# Binder replacements against cytochrome b-c1 complex subunit 7

The target is cytochrome b-c1 complex subunit 7 from Kluyveromyces lactis.

Target sequence: MPQTFTSIAKIGDYILRTPALAKVVVPIAHQFINLSGYRKMGLRFDDLIEEENELAQTALRRLPADESYARIYRIINAHQLSLSHHLLPKDKWTKPEDDIPYLTPYLLEAEAFVKEKEELDNLEVAK

Starting minibinder sequence: GLRDAFEYFLSGDPDADSIVEFLQELRDNPPIFPLFHLFHDIAWRAYNGDDGDAFARLLRRAQ

Predicted structure:
Amino acid sequence: MPQTFTSIAKIGDYILRTPALAKVVVPIAHQFINLSGYRKMGLRFDDLIEEENELAQTALRRLPADESYARIYRIINAHQLSLSHHLLPKDKWTKPEDDIPYLTPYLLEAEAFVKEKEELDNLEVAK
Amino acid sequence: GLRDAFEYFLSGDPDADSIVEFLQELRDNPPIFPLFHLFHDIAWRAYNGDDGDAFARLLRRAQ
Repeated sequence: MPQTFTSIAKIGDYILRTPALAKVVVPIAHQFINLSGYRKMGLRFDDLIEEENELAQTALRRLPADESYARIYRIINAHQLSLSHHLLPKDKWTKPEDDIPYLTPYLLEAEAFVKEKEELDNLEVAK
Repeated sequence: GLRDAFEYFLSGDPDADSIVEFLQELRDNPPIFPLFHLFHDIAWRAYNGDDGDAFARLLRRAQ
């Protein structure tokens, strides 16, 4: 399985650019996401990404203020639904067009920065 | 755990507690969560059309 956010993006690109793979994997991906149920609680996928690591914290610090507030609101609302054992009505479930990967680009950027720094440090050692 | 999550998919009409338990199982399983992330990436990009150029720009910028 992919070990990094960059690897996830590359594998996804390969699958989507390979028609034989896309025909099989795209329906599976849609079904898995729909059946996982987080959309029924008003969440986006990126709301589920683990926060307790340095890469995630870097990405969260770079998130625009309005997106950051909206993220917190979605998480608090889902927590309240969980405590009350309720789901949202169907008309309020997260729609596929609204399940925006808003944090993933910042994770990719942060990961690439770490990799670039590691490459520069290795060049300095090799001197 | 995963047995209950499998029965959740078979039920076809899960409740809030079942969804939370399933999401927690995915989150607490480090090898599985990246697959979940990959599926979302594919689903999102397929829904909006293949926007490989957008991701390529992010990868180039990140390099």

All structures and binding effects described here are computed predictions, not measurements.

## Design 1: histidine in place of Asn48, asparagine in place of Gln63

Q: Binder Asn48, in helix 3, has no steady target contact, and the terminal Gln63 grazes target Ala112 and Glu116. Could these replacements give the binder a tighter hold?

A: No, the predicted hold stays similar, and the starting sequence remains the current lead. His48 rests against target Glu97, while Asn63 has no lasting partner. The added contact apparently counts for little.

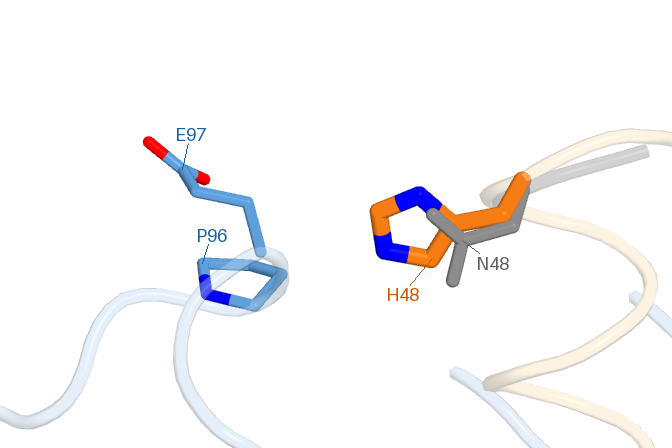
Histidine (orange) in place of Asn48 (gray), with target Pro96 and Glu97 (blue). In every panel, a dashed line is a polar contact in that particular model; the text follows the consensus of the predictions, so the two can differ.

## Design 2: tyrosine in place of His37, aspartate in place of Ala43

Q: In binder helix 3, His37 sits against target Phe5, Ile8, Phe45 and Ile49 and hydrogen-bonds to target Thr104. Ala43 touches target Ala29 and His30. Does this variant retain, exceed or fall short of the current lead's binding?

A: It is predicted to fall short. Tyr37 keeps the hydrogen bond but loses target Ile49. Asp43 hydrogen-bonds to target His30 and forms a salt bridge with target Arg39. The larger ring may fit poorly, or a carboxylate against the target's nonpolar Ile33 may be costly.

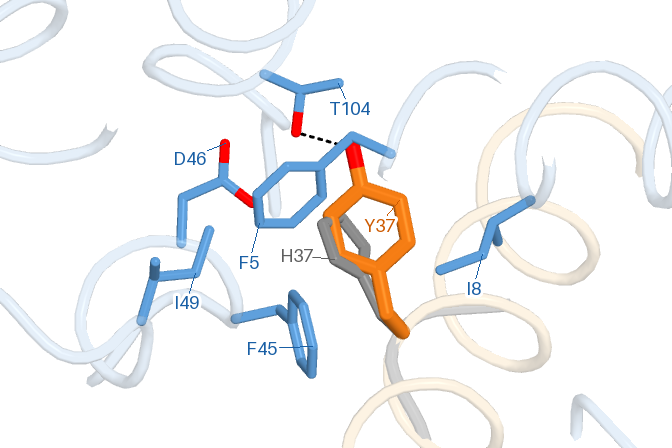
Tyrosine in place of His37, with target Phe5, Ile8, Phe45, Ile49 and Thr104.

## Design 3: leucine in place of Phe9, tyrosine in place of His40, isoleucine in place of Arg45

Q: Binder Phe9, in helix 1, touches target Leu35. In helix 3, His40 hydrogen-bonds to the backbone and side chain of target Asp99, while Arg45 forms a salt bridge with target Asp13 and touches target Leu16. Does this variant still hold on as well as before?

A: Yes, about as well in the prediction, so the current lead stays. Leu9 and Ile45 keep the contacts with the target's leucines, but the salt bridge goes, and Tyr40 hydrogen-bonds only to the backbone. Individual gains and losses could be cancelling.

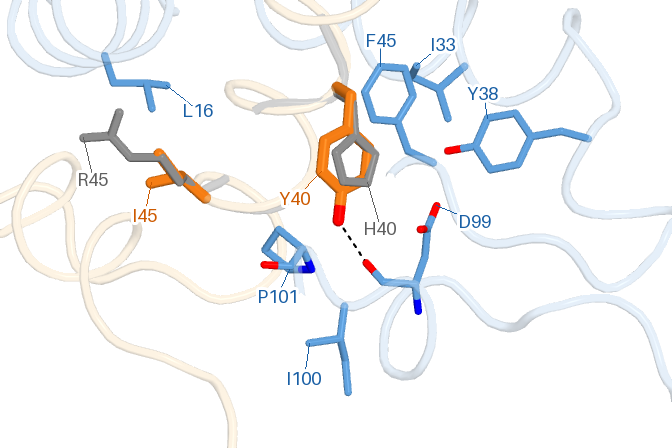
Tyrosine in place of His40 and isoleucine in place of Arg45, with target Leu16, Ile33, Phe45 and Asp99.

## Design 4: valine in place of both Phe9 and Pro31

Q: Binder Phe9 leans on target Leu35, while Pro31, early in helix 3, has no steady partner. Can I order these replacements without worrying about losing binding?

A: Yes, binding is predicted to improve, and this becomes the current lead. Val9 still touches target Leu35, Val31 makes no lasting contact, and binder Arg27 gains a hydrogen bond to the backbone of target Leu48. The valines' own contacts do not explain the gain.

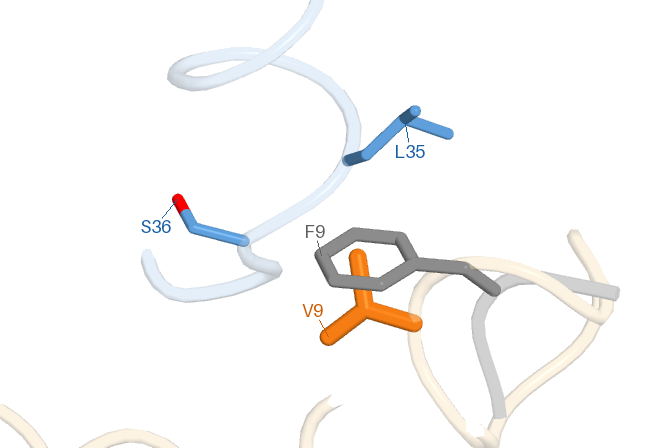
Valine in place of Phe9, with target Leu35 and Ser36.

## Design 5: leucine in place of Val9, alanine in place of Pro34, aspartate in place of Tyr47

Q: Binder Val9 touches target Leu35. In helix 3, Pro34 meets target Thr4, and Tyr47 lies against target Pro96 and Glu97, hydrogen-bonding to the latter. Does this combination improve binding, or is it a liability?

A: It improves predicted binding, and all three replacements carry forward. Leu9 shifts to target Ser36, Ala34 brushes target Ile8, and Asp47 hydrogen-bonds to target His30. A carboxylate is a good acceptor for histidine and may help, but no replacement can be credited alone.

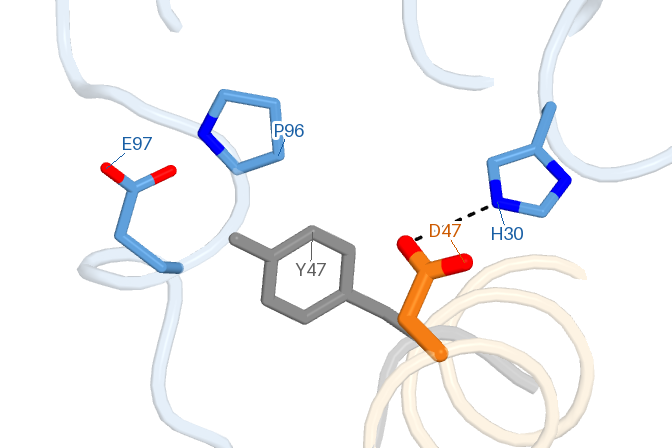
Aspartate in place of Tyr47, with target His30, Pro96 and Glu97.

## Design 6: glutamate in place of Asp50

Q: Binder Asp50, in helix 4, has no steady target contact. Could glutamate give the binder a tighter hold?

A: Yes, a slightly tighter predicted hold, making this the current lead. Glu50 also lacks a lasting partner, though binder Tyr8 now meets target Ser36 and binder Leu9 moves to target Phe32. The contacts offer no direct reason to prefer the longer acid.

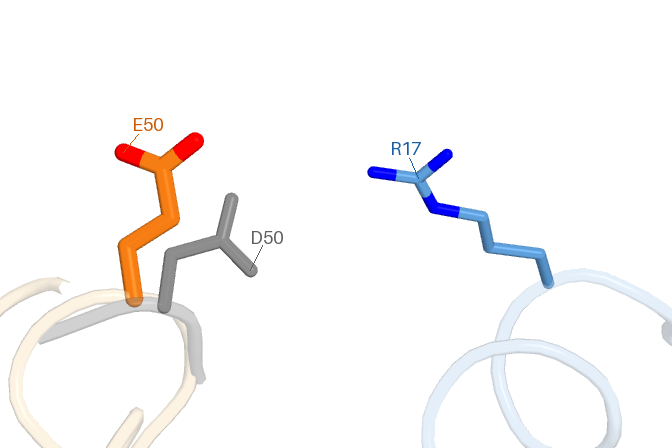
Glutamate in place of Asp50, with target Arg17.

## Design 7: aspartate in place of Phe22, phenylalanine in place of Arg27

Q: In binder helix 2, Phe22 rests on target Ser36. Arg27 hydrogen-bonds to the backbone of target Leu48 and forms salt bridges with target Glu50 and Glu51. Does this variant retain, exceed or fall short of the current lead's binding?

A: Its modelled binding falls short. Asp22 only skims target Leu35 and Ser36. Phe27 touches target Leu48 but offers neither charge nor a side-chain hydrogen bond. Leaving the target's acidic loop unpaired probably hurts, as may the lost packing at position 22.

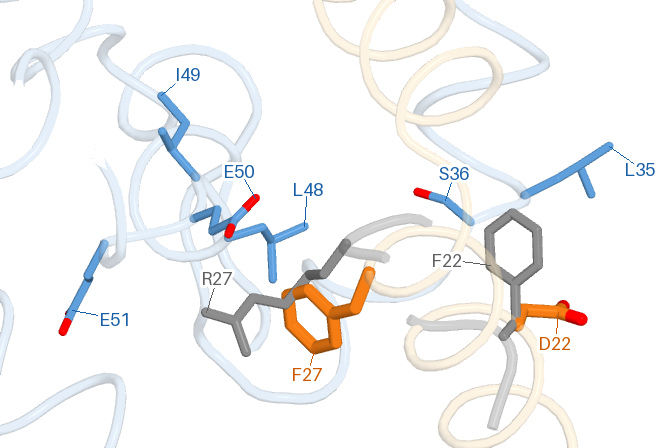
Phenylalanine in place of Arg27 and aspartate in place of Phe22, with target Ser36, Leu48, Glu50 and Glu51.

## Design 8: tyrosine in place of His40, alanine in place of Leu59

Q: Binder His40 hydrogen-bonds to target Asp99, while Leu59, in helix 4, has no consistent target contact. Does this variant still hold on as well as the current lead?

A: No, it is predicted to hold on less well. Tyr40 loses the bond to the target's Asp99 side chain, Ala59 finds no steady partner, and binder Arg27 loses target Leu48 and Glu50. These losses may explain the drop, though either replacement could be responsible.

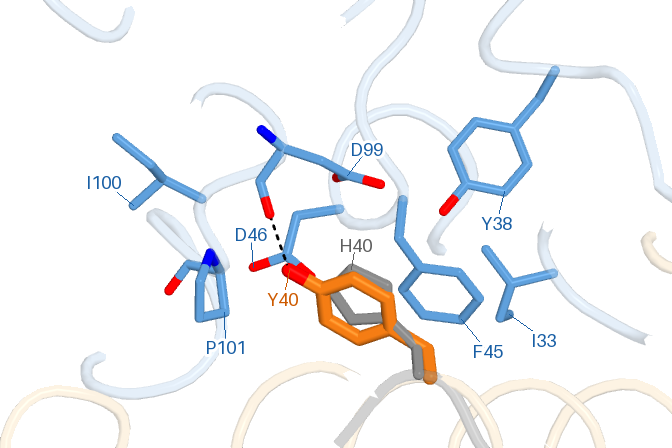
Tyrosine in place of His40, with target Ile33, Phe45, Asp99 and Pro101.

## Design 9: histidine in place of both Phe36 and Asp47

Q: In binder helix 3, Phe36 nestles against target Phe32, Ser36 and Phe45, and Asp47 hydrogen-bonds to target His30. Can I order this pair without risking binding?

A: No, predicted binding drops sharply. His36 still touches both target phenylalanines but loses the serine, and His47 leaves target His30 for Glu97. A smaller, polar ring probably suits the aromatic patch poorly, and the lost hydrogen bond may add to the cost.

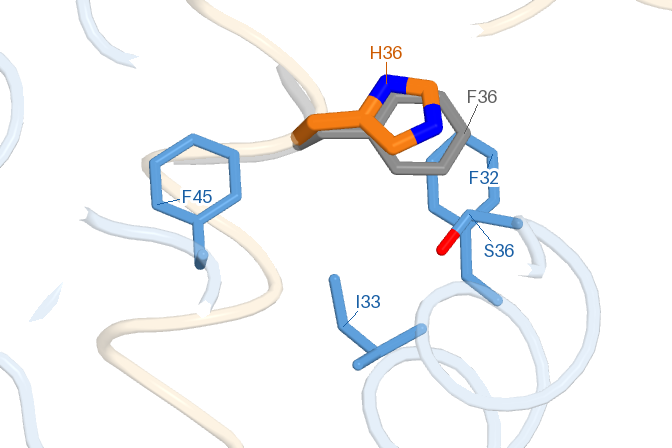
Histidine in place of Phe36, with target Phe32, Ile33, Ser36 and Phe45.

## Design 10: tyrosine in place of His40

Q: Binder His40 lies among target Ile33, Phe45 and Pro101, bonding to both backbone and side chain of target Asp99. Does tyrosine alone improve binding, or is it a liability?

A: It is a predicted liability. Tyr40 keeps the same neighbors and the backbone bond, but again lacks the side-chain bond, suggesting that histidine's compact ring places a donor better. In design 3, the accompanying replacements or the different background may have masked this cost.

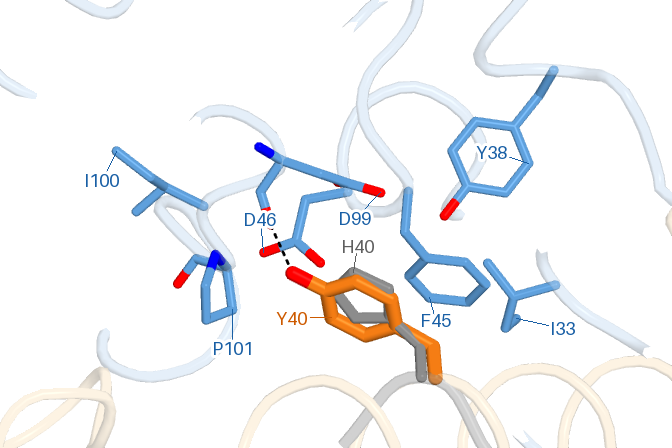
Tyrosine in place of His40, with target Ile33, Tyr38, Phe45, Asp99 and Pro101.

## Design 11: phenylalanine in place of Trp44, isoleucine in place of Arg45, tyrosine in place of Phe55

Q: In binder helix 3, Trp44 covers target Glu97, Asp99, Ile100 and Pro101, while Arg45 pairs with target Asp13 and touches target Leu16. Phe55, in helix 4, has no steady partner. Could these replacements tighten the hold?

A: Yes, the computed hold is tighter, and this becomes the current lead. Phe44 keeps all those contacts but target Glu97, Ile45 keeps target Leu16 without the salt bridge, and Tyr55 reaches target Pro101. Two rings against that proline may improve packing, although the three effects are not separated.

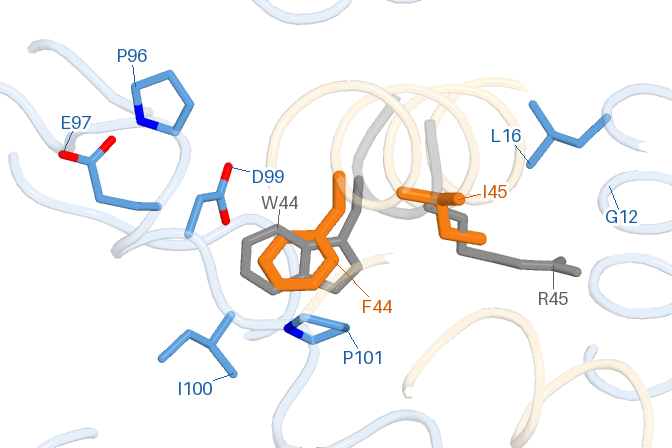
Phenylalanine in place of Trp44 and isoleucine in place of Arg45, with target Leu16, Asp99, Ile100 and Pro101.

## Design 12: serine in place of Ala16, glutamate in place of Gln63

Q: Binder Ala16, in helix 2, tucks against the target loop of His85, His86 and Leu87. Gln63 now touches target Lys10 and hydrogen-bonds to target Asp13. Does this variant retain, exceed or fall short of the current lead's binding?

A: It falls slightly short in the prediction. Ser16 adds a hydrogen bond to the backbone of target His86, but Glu63 loses its bond and merely grazes target Thr6 and Lys10. Repulsion from target Asp13 may contribute.

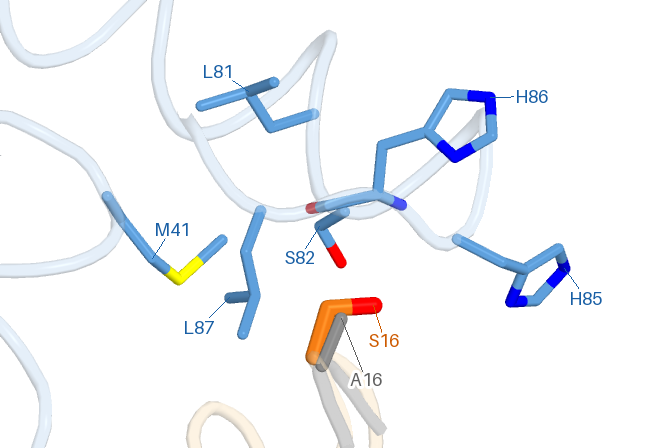
Serine in place of Ala16, with target His85, His86 and Leu87.

## Design 13: tyrosine in place of Asn48, asparagine in place of Ala62

Q: Binder Asn48 brushes target Pro96 and Glu97, and Ala62, in helix 4, sits against target Leu108. Does this variant still hold on as well as before?

A: No, it is expected to hold on less well. Tyr48 hydrogen-bonds to the backbone of target Glu97, while Asn62 leaves target Leu108 and bonds to target Tyr102 and Tyr106. Binder Arg27 also loses its salt bridge with target Glu50. The new bonds may require a shift that costs more than they return.

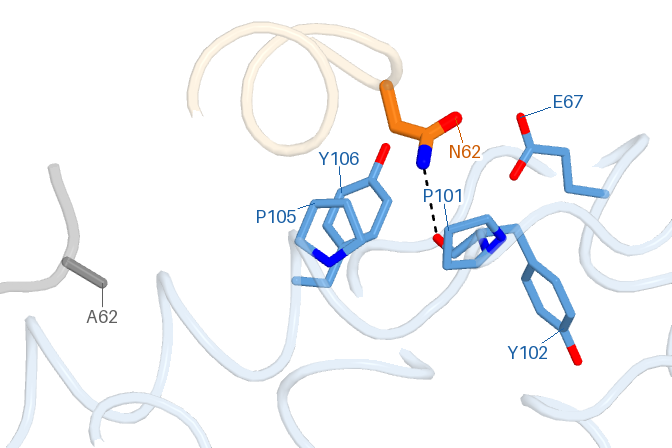
Asparagine in place of Ala62, the old binder overlaid on the new pose, with target Tyr102, Pro105 and Tyr106.

## Design 14: leucine in place of Ile19, tyrosine in place of Val20

Q: In binder helix 2, Ile19 touches target Gly37 and Leu87, and Val20 touches target Met41 and Ser82. Can I order these replacements without worrying about losing binding?

A: No, predicted binding slips slightly. Leu19 adds target Met41, and Tyr20 adds target Leu81 and Leu87 plus hydrogen bonds to the target backbone at Ser82 and His86. Meanwhile, binder Phe6 and Leu10 lose target Leu35, so the reshaped surface may displace helix 1.

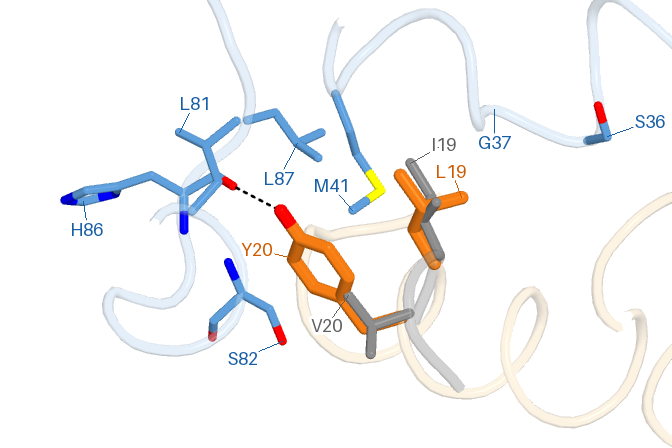
Leucine in place of Ile19 and tyrosine in place of Val20, with target Gly37, Met41, Ser82 and Leu87.

## Design 15: arginine in place of Leu9, leucine in place of Val20, tryptophan in place of Ile42

Q: Binder Leu9 skims target Leu35 and Ser36, and Val20 meets target Met41 and Ser82. Ile42, in helix 3, fits among target Ile15, Leu16, Val26 and Ala29. Does this combination improve binding, or is it a liability?

A: It is modelled as a liability. Arg9 hydrogen-bonds to the target backbone at Leu35 and Ser36, and Leu20 keeps valine's partners. Trp42 trades target Val26 and Ala29 for Gly12 and Val25, and binder Ala16 leaves the target's His85–Leu87 loop. The added bulk may unseat the binder, though no single cause is isolated.

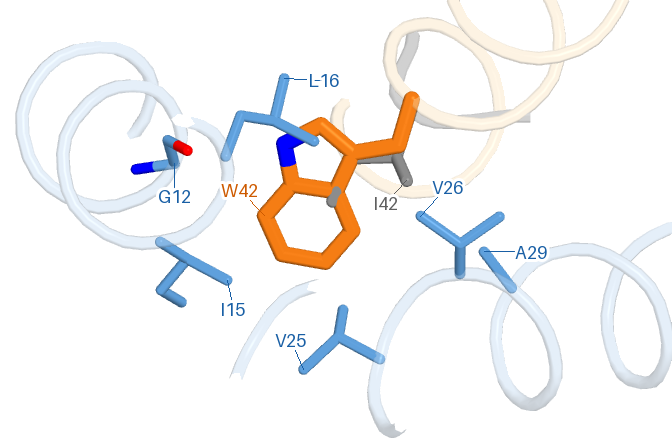
Tryptophan in place of Ile42, with target Gly12, Ile15, Leu16, Val25, Val26 and Ala29.

## The overall best design

Design 11 is the best, with predicted binding far better than the start. It carries the replacements Leu9, Val31, Ala34, Phe44, Ile45, Asp47, Glu50 and Tyr55.

Final sequence: GLRDAFEYLLSGDPDADSIVEFLQELRDNPVIFALFHLFHDIAFIADNGEDGDAYARLLRRAQ

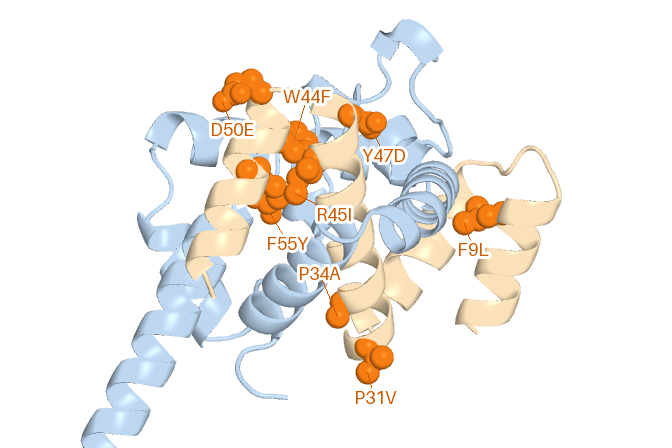
The whole final complex, with the target pale blue, the binder pale orange and side chains that differ from the start as orange spheres.

## What this target wants from a binder

The predictions favor a largely hydrophobic helix 3, with binder Phe33, Phe36, Leu38, Phe39 and Ile42 against the target's helices. They favor histidine at binder position 40, bonding to target Asp99, a preference tested on its own.

Evidence from combined replacements supports binder His37 beside target Thr104, Arg27 facing target Glu50, and Asp47 beside target His30. It also favors aromatic rings at binder positions 44 and 55 around target Pro101, and small nonpolar residues at 16, 20 and 62. Binder position 45 needs no salt bridge.

The predictions disfavor tyrosine at binder position 40, and combinations that put a polar ring at 36, acids at 22, 43 or 63, or extra bulk at 20, 37 or 42. Added hydrogen bonds often fail to improve predicted binding when existing contacts are lost.